# Fitting a nanobody to the strands of YqfC

A tyrosine sits midway along a stretch of β-strand in the sporulation protein YqfC from a Clostridiales bacterium, just beyond two lysines, a valine and a leucine. This stretch, with a few residues from neighbouring strands, was the site for a 126-residue nanobody. Nothing was measured in a lab: the structures were predicted, and each effect was judged by how a model rated the interface.

The target, possibly one domain of the full protein: MFDKIKNLQIFTTGKELRDRVNEHWIQIEGRRKLVLENCKKVLYCDDNEVRLQSDFVVKITGTSLELKSLCNDYMAVVGYIRQIEFES

The starting nanobody: QVQLVESGGGSVQAGGSLRLSCAASGNIKHILMMGWFRQAPGKEREGVAALVRVLGKTYYADSVKGRFTVSLDNAKNTVYLQMNSLKPEDTALYYCAAASNFDLAKPLGPDEYDYWGQGTQVTVSA

Numbering runs sequentially along each chain, without an antibody numbering scheme. At the start, the nanobody's CDR1 lay against the target's V42 and Y44, its CDR2 reached C45, L67 to S69 and M75, and its CDR3 ran alongside C39 to L43. At each step, a script made one or more substitutions in the parent sequence, meaning the best design so far, and the result was compared with that parent.

## Step 1: F102→H

The binder's F102, in CDR3, packed against the target's V42 and shared a backbone hydrogen bond with it. With histidine there, the design ranked far lower and was dropped.

The model could no longer place the nanobody with confidence. Histidine keeps a flat ring but is much more polar, which probably made it a poor neighbour for the hydrocarbon of a valine.

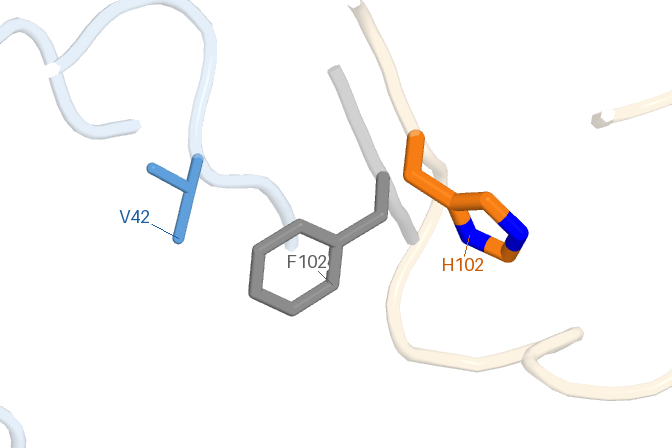
F102→H beside the target's V42, with the old side chain in gray, the new one in orange and the target in blue. Only one of the repeated predictions is pictured each time, with dashes for its possible hydrogen bonds; a bond that most other predictions lack is treated as absent in the text.

## Step 2: L32→F

In CDR1, the binder's L32 rested on the target's V42 and Y44. Phenylalanine in its place ranked far lower, so leucine stayed.

No reliable binding arrangement emerged. Both side chains are hydrophobic, so the likely difficulty was shape: a rigid ring may not fit where a branched leucine did.

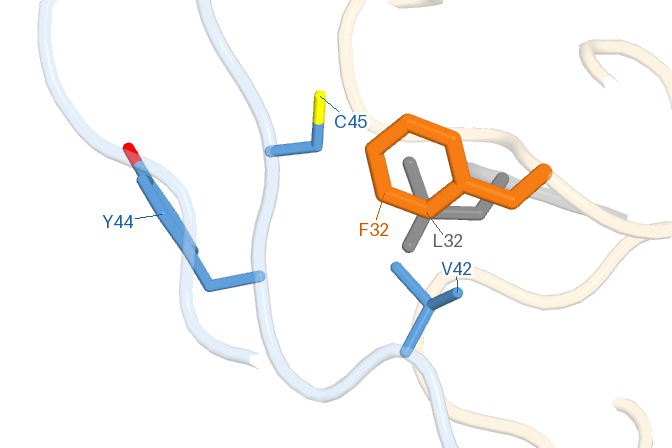
L32→F with the target's V42, Y44 and C45.

## Step 3: V54→L, L55→F, F102→V and D103→S

The binder's V54 touched the target's C45, while L55 lay across its L67, K68, S69 and M75. In CDR3, F102 met the target's V42, and D103 its K41. Replacing all four gave a design that ranked lower and was set aside.

Its placement was too uncertain to read contacts from. Two CDR2 side chains had grown and two in CDR3 had shrunk, and no single one can be blamed.

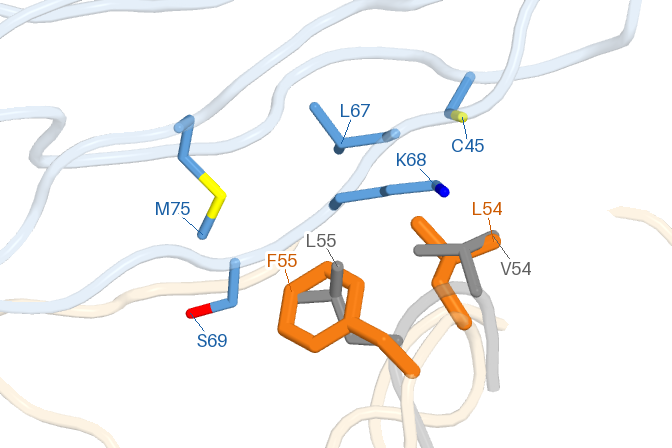
L55→F and V54→L with the target's C45, L67, K68, S69 and M75.

## Step 4: L32→S

The binder's L32, the leucine against the target's V42 and Y44, became a small, polar serine. This ranked far lower, leaving the starting sequence as parent.

Again the model found no convincing placement. Serine presumably left the hydrophobic surface uncovered. Together with the phenylalanine result, this suggests that the position needs both a nonpolar side chain and the appropriate size.

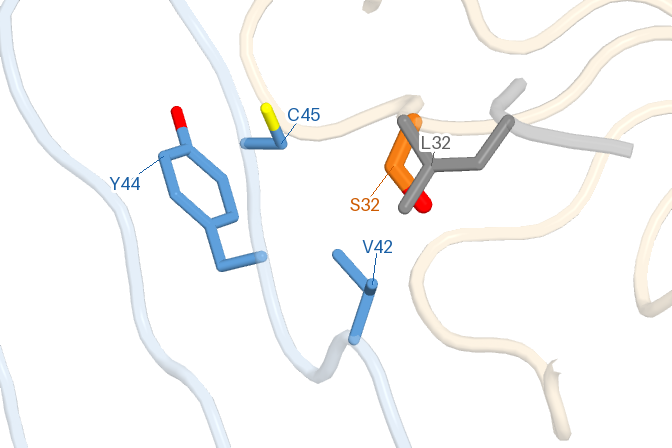
L32→S with the target's V42, Y44 and C45.

## Step 5: N101→E

The binder's N101, in CDR3, leaned on the target's L43. The glutamate version ranked higher and became the parent sequence.

E101 still packed against L43, and the binder's L104 gained contact with the target's K41. Glutamate's extra methylene may offer a leucine more nonpolar surface than asparagine does. A negative charge near the target's lysines could also help, although no salt bridge appeared.

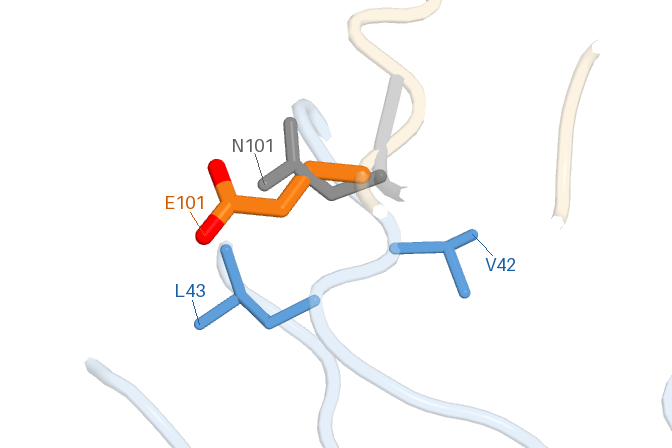
N101→E with the target's V42 and L43.

## Step 6: E101→V

Next, the binder's new E101, lying on the target's L43, was exchanged for valine. The design ranked higher again, and V101 was carried forward.

Valine touched the target's K41 as well as L43, while the binder's H30 lost its hydrogen bond to the target's Y44. Valine favors strand conformations and suits both a leucine and the hydrocarbon stem of a lysine. Nonpolar packing therefore seems a better explanation than charge for the gains at this position.

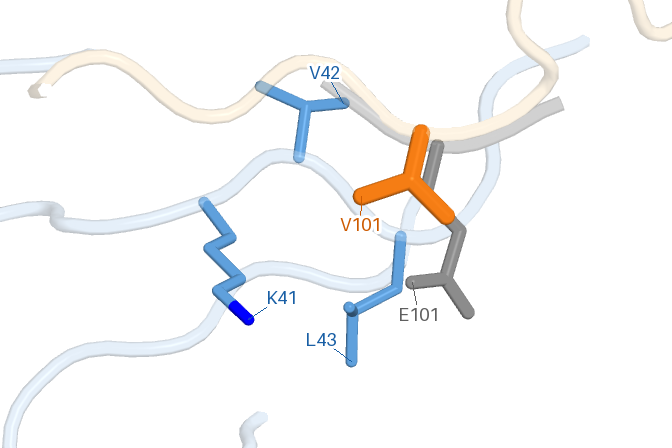
E101→V with the target's K41, V42 and L43.

## Step 7: L104→F

The binder's L104, in CDR3, packed against the target's C39, K40, K41 and M75, and its backbone hydrogen-bonded to K40. Phenylalanine here ranked far lower and was not kept.

F104 retained the hydrogen bond and all the packing except that on K41. That small loss hardly explains the size of the drop. Perhaps the ring was awkward to accommodate in a loop that also carried V101 and F102.

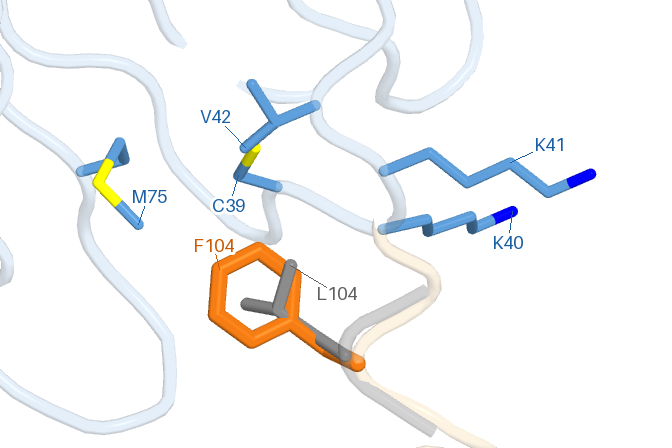
L104→F with the target's C39, K40, K41, V42 and M75.

## Step 8: V52→I

The binder's V52, in CDR2, had no consistent contact with the target. Lengthening it to isoleucine produced a design that ranked far lower, and the parent stood.

I52 made no steady contact either, yet the binder's V101 and L104 both lost touch with the target's K41. The effect was probably indirect, with the added carbon disturbing how the nanobody's loops sat together.

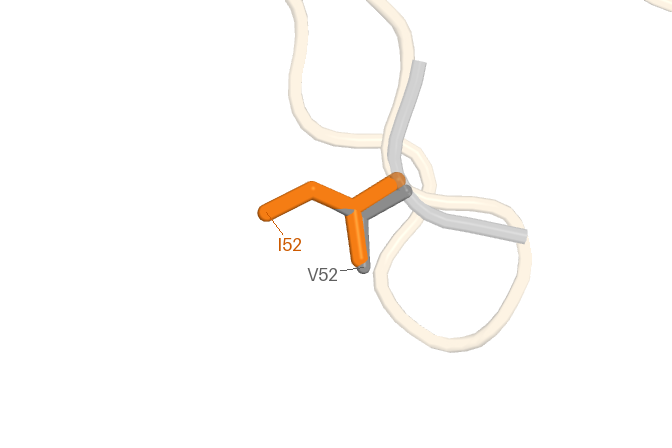
V52→I, with no target residue close enough to be drawn.

## Step 9: F102→L

Leucine replaced the binder's F102, which had both side-chain packing and a backbone hydrogen bond with the target's V42. The result ranked lower, so phenylalanine remained.

L102 preserved both interactions, but the binder's L104 slipped away from the target's K41. The penalty was milder than with histidine, consistent with a preference for nonpolar side chains whose shape also affects the surrounding loop.

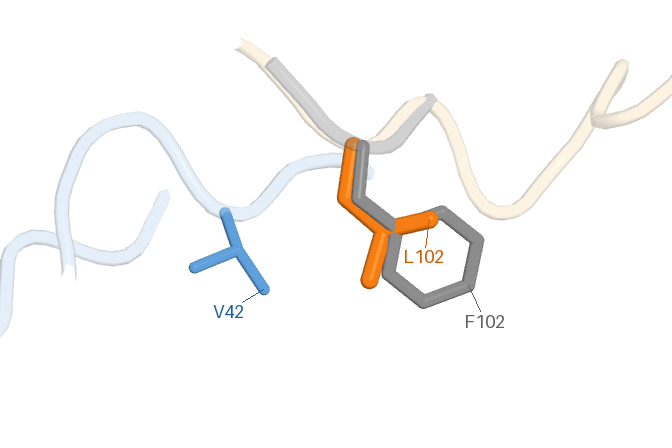
F102→L beside the target's V42.

## Step 10: V101→E, F102→V, L104→F and G109→L

These substitutions all fell in the binder's CDR3. V101 had touched the target's K41 and L43, F102 its V42, and L104 its C39, K40, K41 and M75, while G109 had no steady contact. The combination ranked higher and took over as the parent sequence.

F104 kept all of the leucine's partners and added the target's V42. Both backbone hydrogen bonds survived, V102 still packed on V42, E101 touched only L43, and L109 stayed off the target. In CDR1, the binder's H30 recovered its hydrogen bond to the target's Y44, and L32 settled against Y44 and C45.

L104→F had ranked far lower alone, so its context evidently mattered. One possibility is that shrinking residue 102 made room for the ring at 104, but no variant isolated that pairing, and the credit belongs to the group.

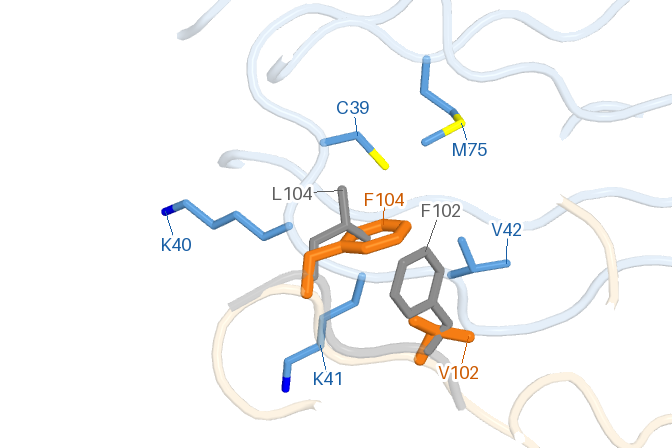
L104→F and F102→V with the target's C39, K40, K41, V42 and M75.

## Step 11: K29→R, V54→A, K57→L and V102→L

The binder's K29 grazed the target's D46, V54 packed on its C45, and V102 paired with its V42. The binder's K57 had no steady partner. Changed together, they ranked far lower, and none was retained.

R29 formed a salt bridge with the target's D47, and L102 kept its hold on V42. However, A54 only brushed the target's C45 and L67, and the binder's L32 and F104 lost the target's Y44 and K41, respectively. The new salt bridge apparently could not offset the looser packing.

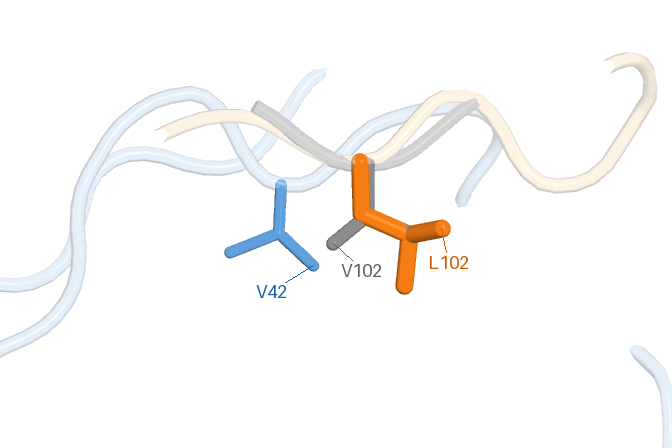
V102→L beside the target's V42.

## Step 12: S100→F

The binder's S100, in CDR3, only skimmed the target's L43. With phenylalanine there, the design ranked about level with the parent, which stayed in place.

The ring made no firmer contact with L43, and the binder's L32 lost touch with the target's C45. Position 100 seems too peripheral for extra hydrophobic bulk to pay off.

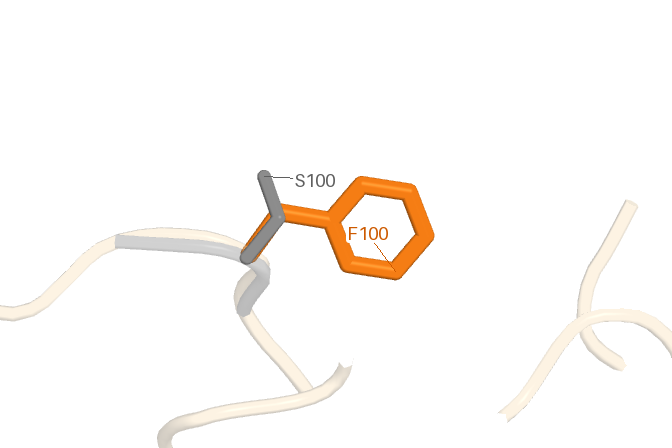
S100→F, with no target residue close enough to be drawn.

## Step 13: V54→K, S100→D, D103→S and F104→L

In the parent, the binder's V54 met the target's C45, S100 grazed its L43, and D103 lay against its K41. The binder's F104 spanned the target's C39 to V42 and M75. This set ranked far lower and was discarded.

K54 and D100 kept roughly the old contacts, but S103 merely brushed the target's K40 and K41, and L104 reached neither K41 nor V42. The binder's H30 also lost its hydrogen bond to the target's Y44. Thinner coverage around K41 is a plausible cause, though the new charges may have contributed.

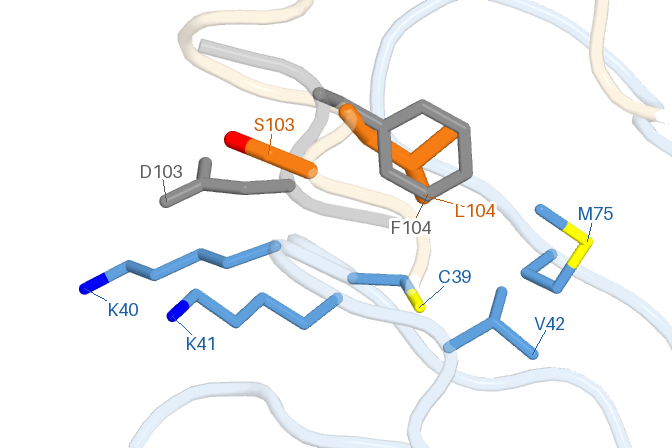
F104→L and D103→S with the target's C39, K40, K41, V42 and M75.

## Step 14: K29→R, R53→K, S100→Y and D111→S

The binder's K29 and S100 made glancing contact with the target's D46 and L43, respectively, while its R53 and D111 had no steady partners. The variant ranked about the same, and the parent was kept.

Y100 still only skimmed L43, and the other new side chains made no lasting contact. The binder's H30 gained a hydrogen bond to the target's D46 without evident benefit. These positions probably lay too far toward the margins to matter much.

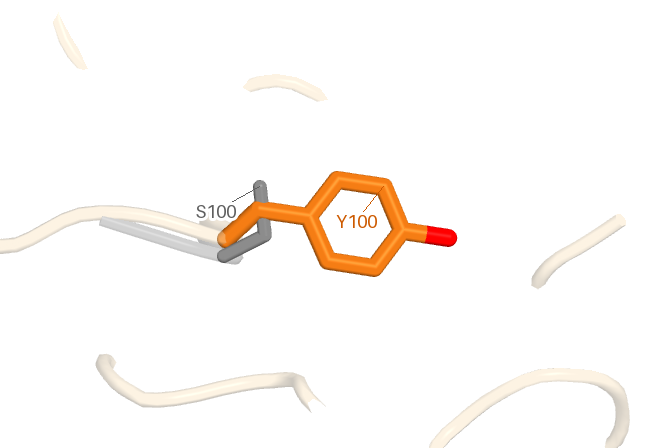
S100→Y, with no target residue close enough to be drawn.

## Step 15: L32→I, L55→T, E101→Q and F104→Y

The binder's L32 covered the target's V42, Y44 and C45, and L55 its L67 to S69 and M75. In CDR3, E101 touched the target's L43, and F104 its C39 to V42 and M75. With all four replaced, the design ranked far lower and went no further.

The model gave no dependable placement. Threonine and tyrosine brought hydroxyl groups into largely nonpolar contacts, and isoleucine moved the branch point at position 32. Any of these, or the lost charge at 101, might have hurt.

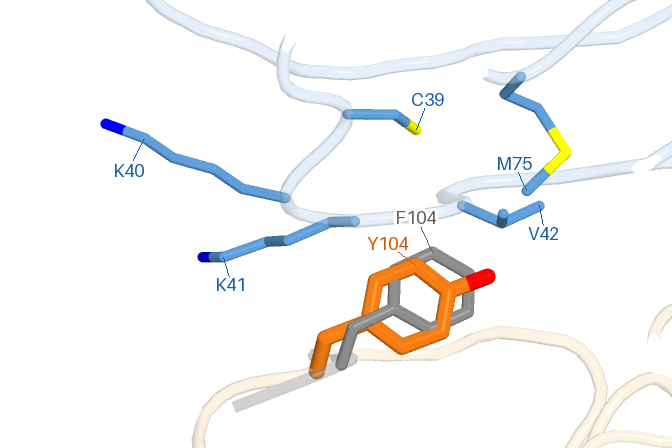
F104→Y with the target's C39, K40, K41, V42 and M75.

## Step 16: L55→W

Tryptophan replaced the binder's L55, the CDR2 residue resting on the target's L67, K68, S69 and M75. It ranked far lower, so leucine was retained.

W55 kept those partners except K68. Meanwhile, the binder's V54 came off the target's C45, and V102 stopped packing on the target's V42. The large ring may have propped the nanobody away from the surface.

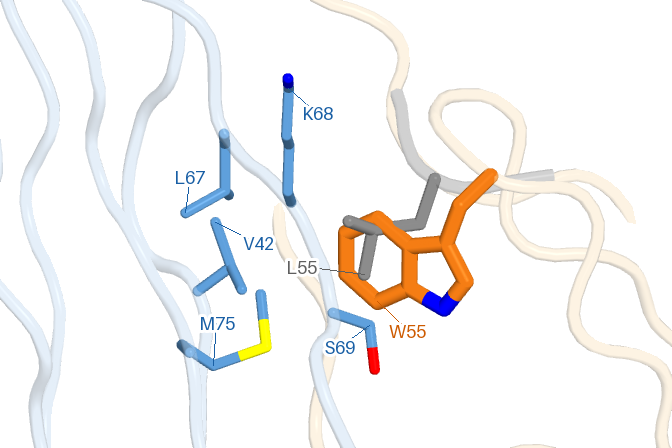
L55→W with the target's V42, L67, K68, S69 and M75.

## Step 17: H30→R, V54→T, S100→F and P107→L

The binder's H30 packed against the target's Y44 and hydrogen-bonded to it. Its V54 touched the target's C45, S100 grazed L43, and P107 had no steady contact. The ranking was essentially unchanged, as was the parent.

R30 kept the packing but not the hydrogen bond, and T54, similar in shape to valine, stayed on C45. F100 and L107 added no firm contact. The binder's D103 gained a salt bridge with the target's K41, so small gains and losses may have cancelled.

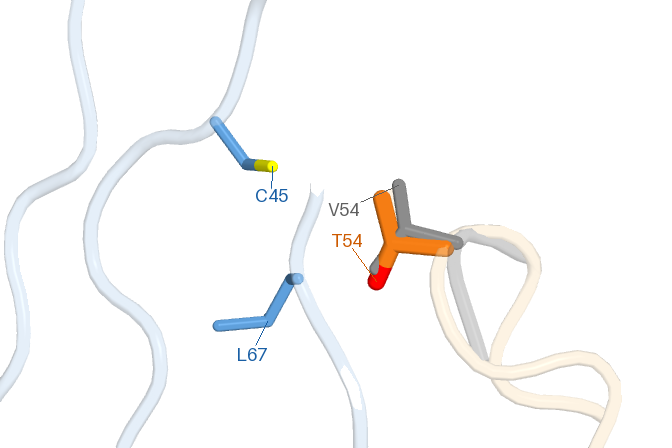
V54→T with the target's C45 and L67.

## Step 18: H30→R

Here the binder's H30, with its packing and hydrogen bond to the target's Y44, became arginine on its own. The design ranked about even with the parent and did not replace it.

R30 lay against Y44 without a hydrogen bond. Arginine's long stem and flat tip can both rest on an aromatic ring, which suggests that covering the tyrosine was sufficient.

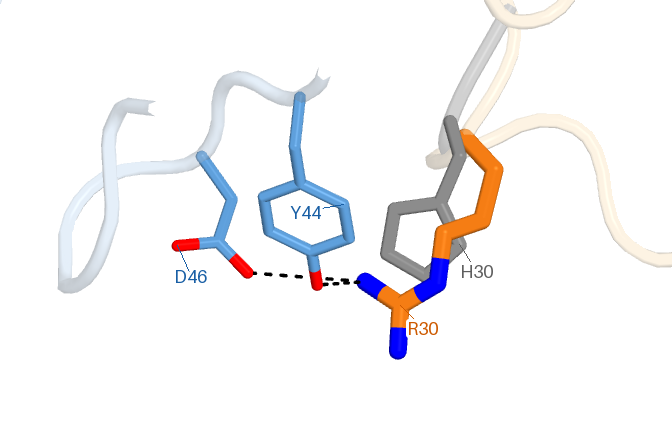
H30→R with the target's Y44 and D46.

## What YqfC wants from a binder

The best design came from step 10. It differed from the start by N101→E, F102→V, L104→F and G109→L, ranked far higher, and had a confidently predicted interface.

Its sequence: QVQLVESGGGSVQAGGSLRLSCAASGNIKHILMMGWFRQAPGKEREGVAALVRVLGKTYYADSVKGRFTVSLDNAKNTVYLQMNSLKPEDTALYYCAAASEVDFAKPLLPDEYDYWGQGTQVTVSA

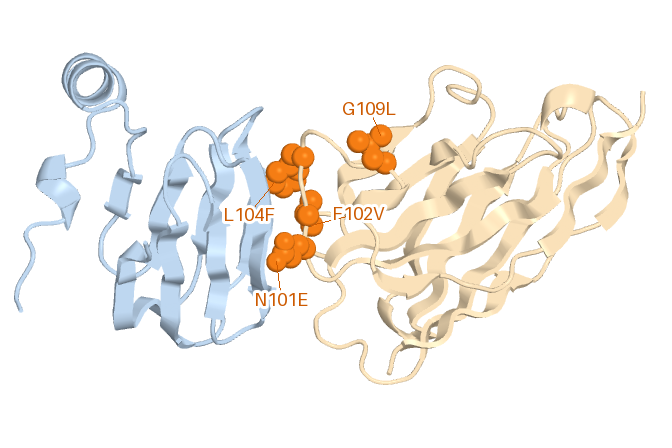
The final complex, with the target in pale blue, the binder in pale orange and the side chains that differ from the start as orange spheres.

The predictions favor a CDR3 that runs along the target's strand, with backbone hydrogen bonds from binder position 102 to the target's V42 and from 104 to its K40. Both positions suit nonpolar side chains, best chosen together: F102 with L104 served, as did V102 with F104 in the best design, whereas phenylalanine at both ranked far lower. Binder position 101 favors some hydrocarbon against the target's L43, from valine or the stem of glutamate, and D103 helps cover the target's K41.

The other loops appear to need a closer match in size. The predictions favor leucine at binder position 32, over the target's V42, Y44 and C45, and at 55, over its L67 to S69 and M75. A valine-sized residue at 54 suits the target's C45, and either histidine or arginine at 30 can cover its Y44.

They argue against large rings at binder positions 32 and 55, serine at 32, histidine at 102, and enlarging V52, even though it makes no steady contact with the target. Extra bulk at 100 brought no gain, and neither did designs with added salt bridges. What the models favor most on this target is snug nonpolar packing around a backbone pairing.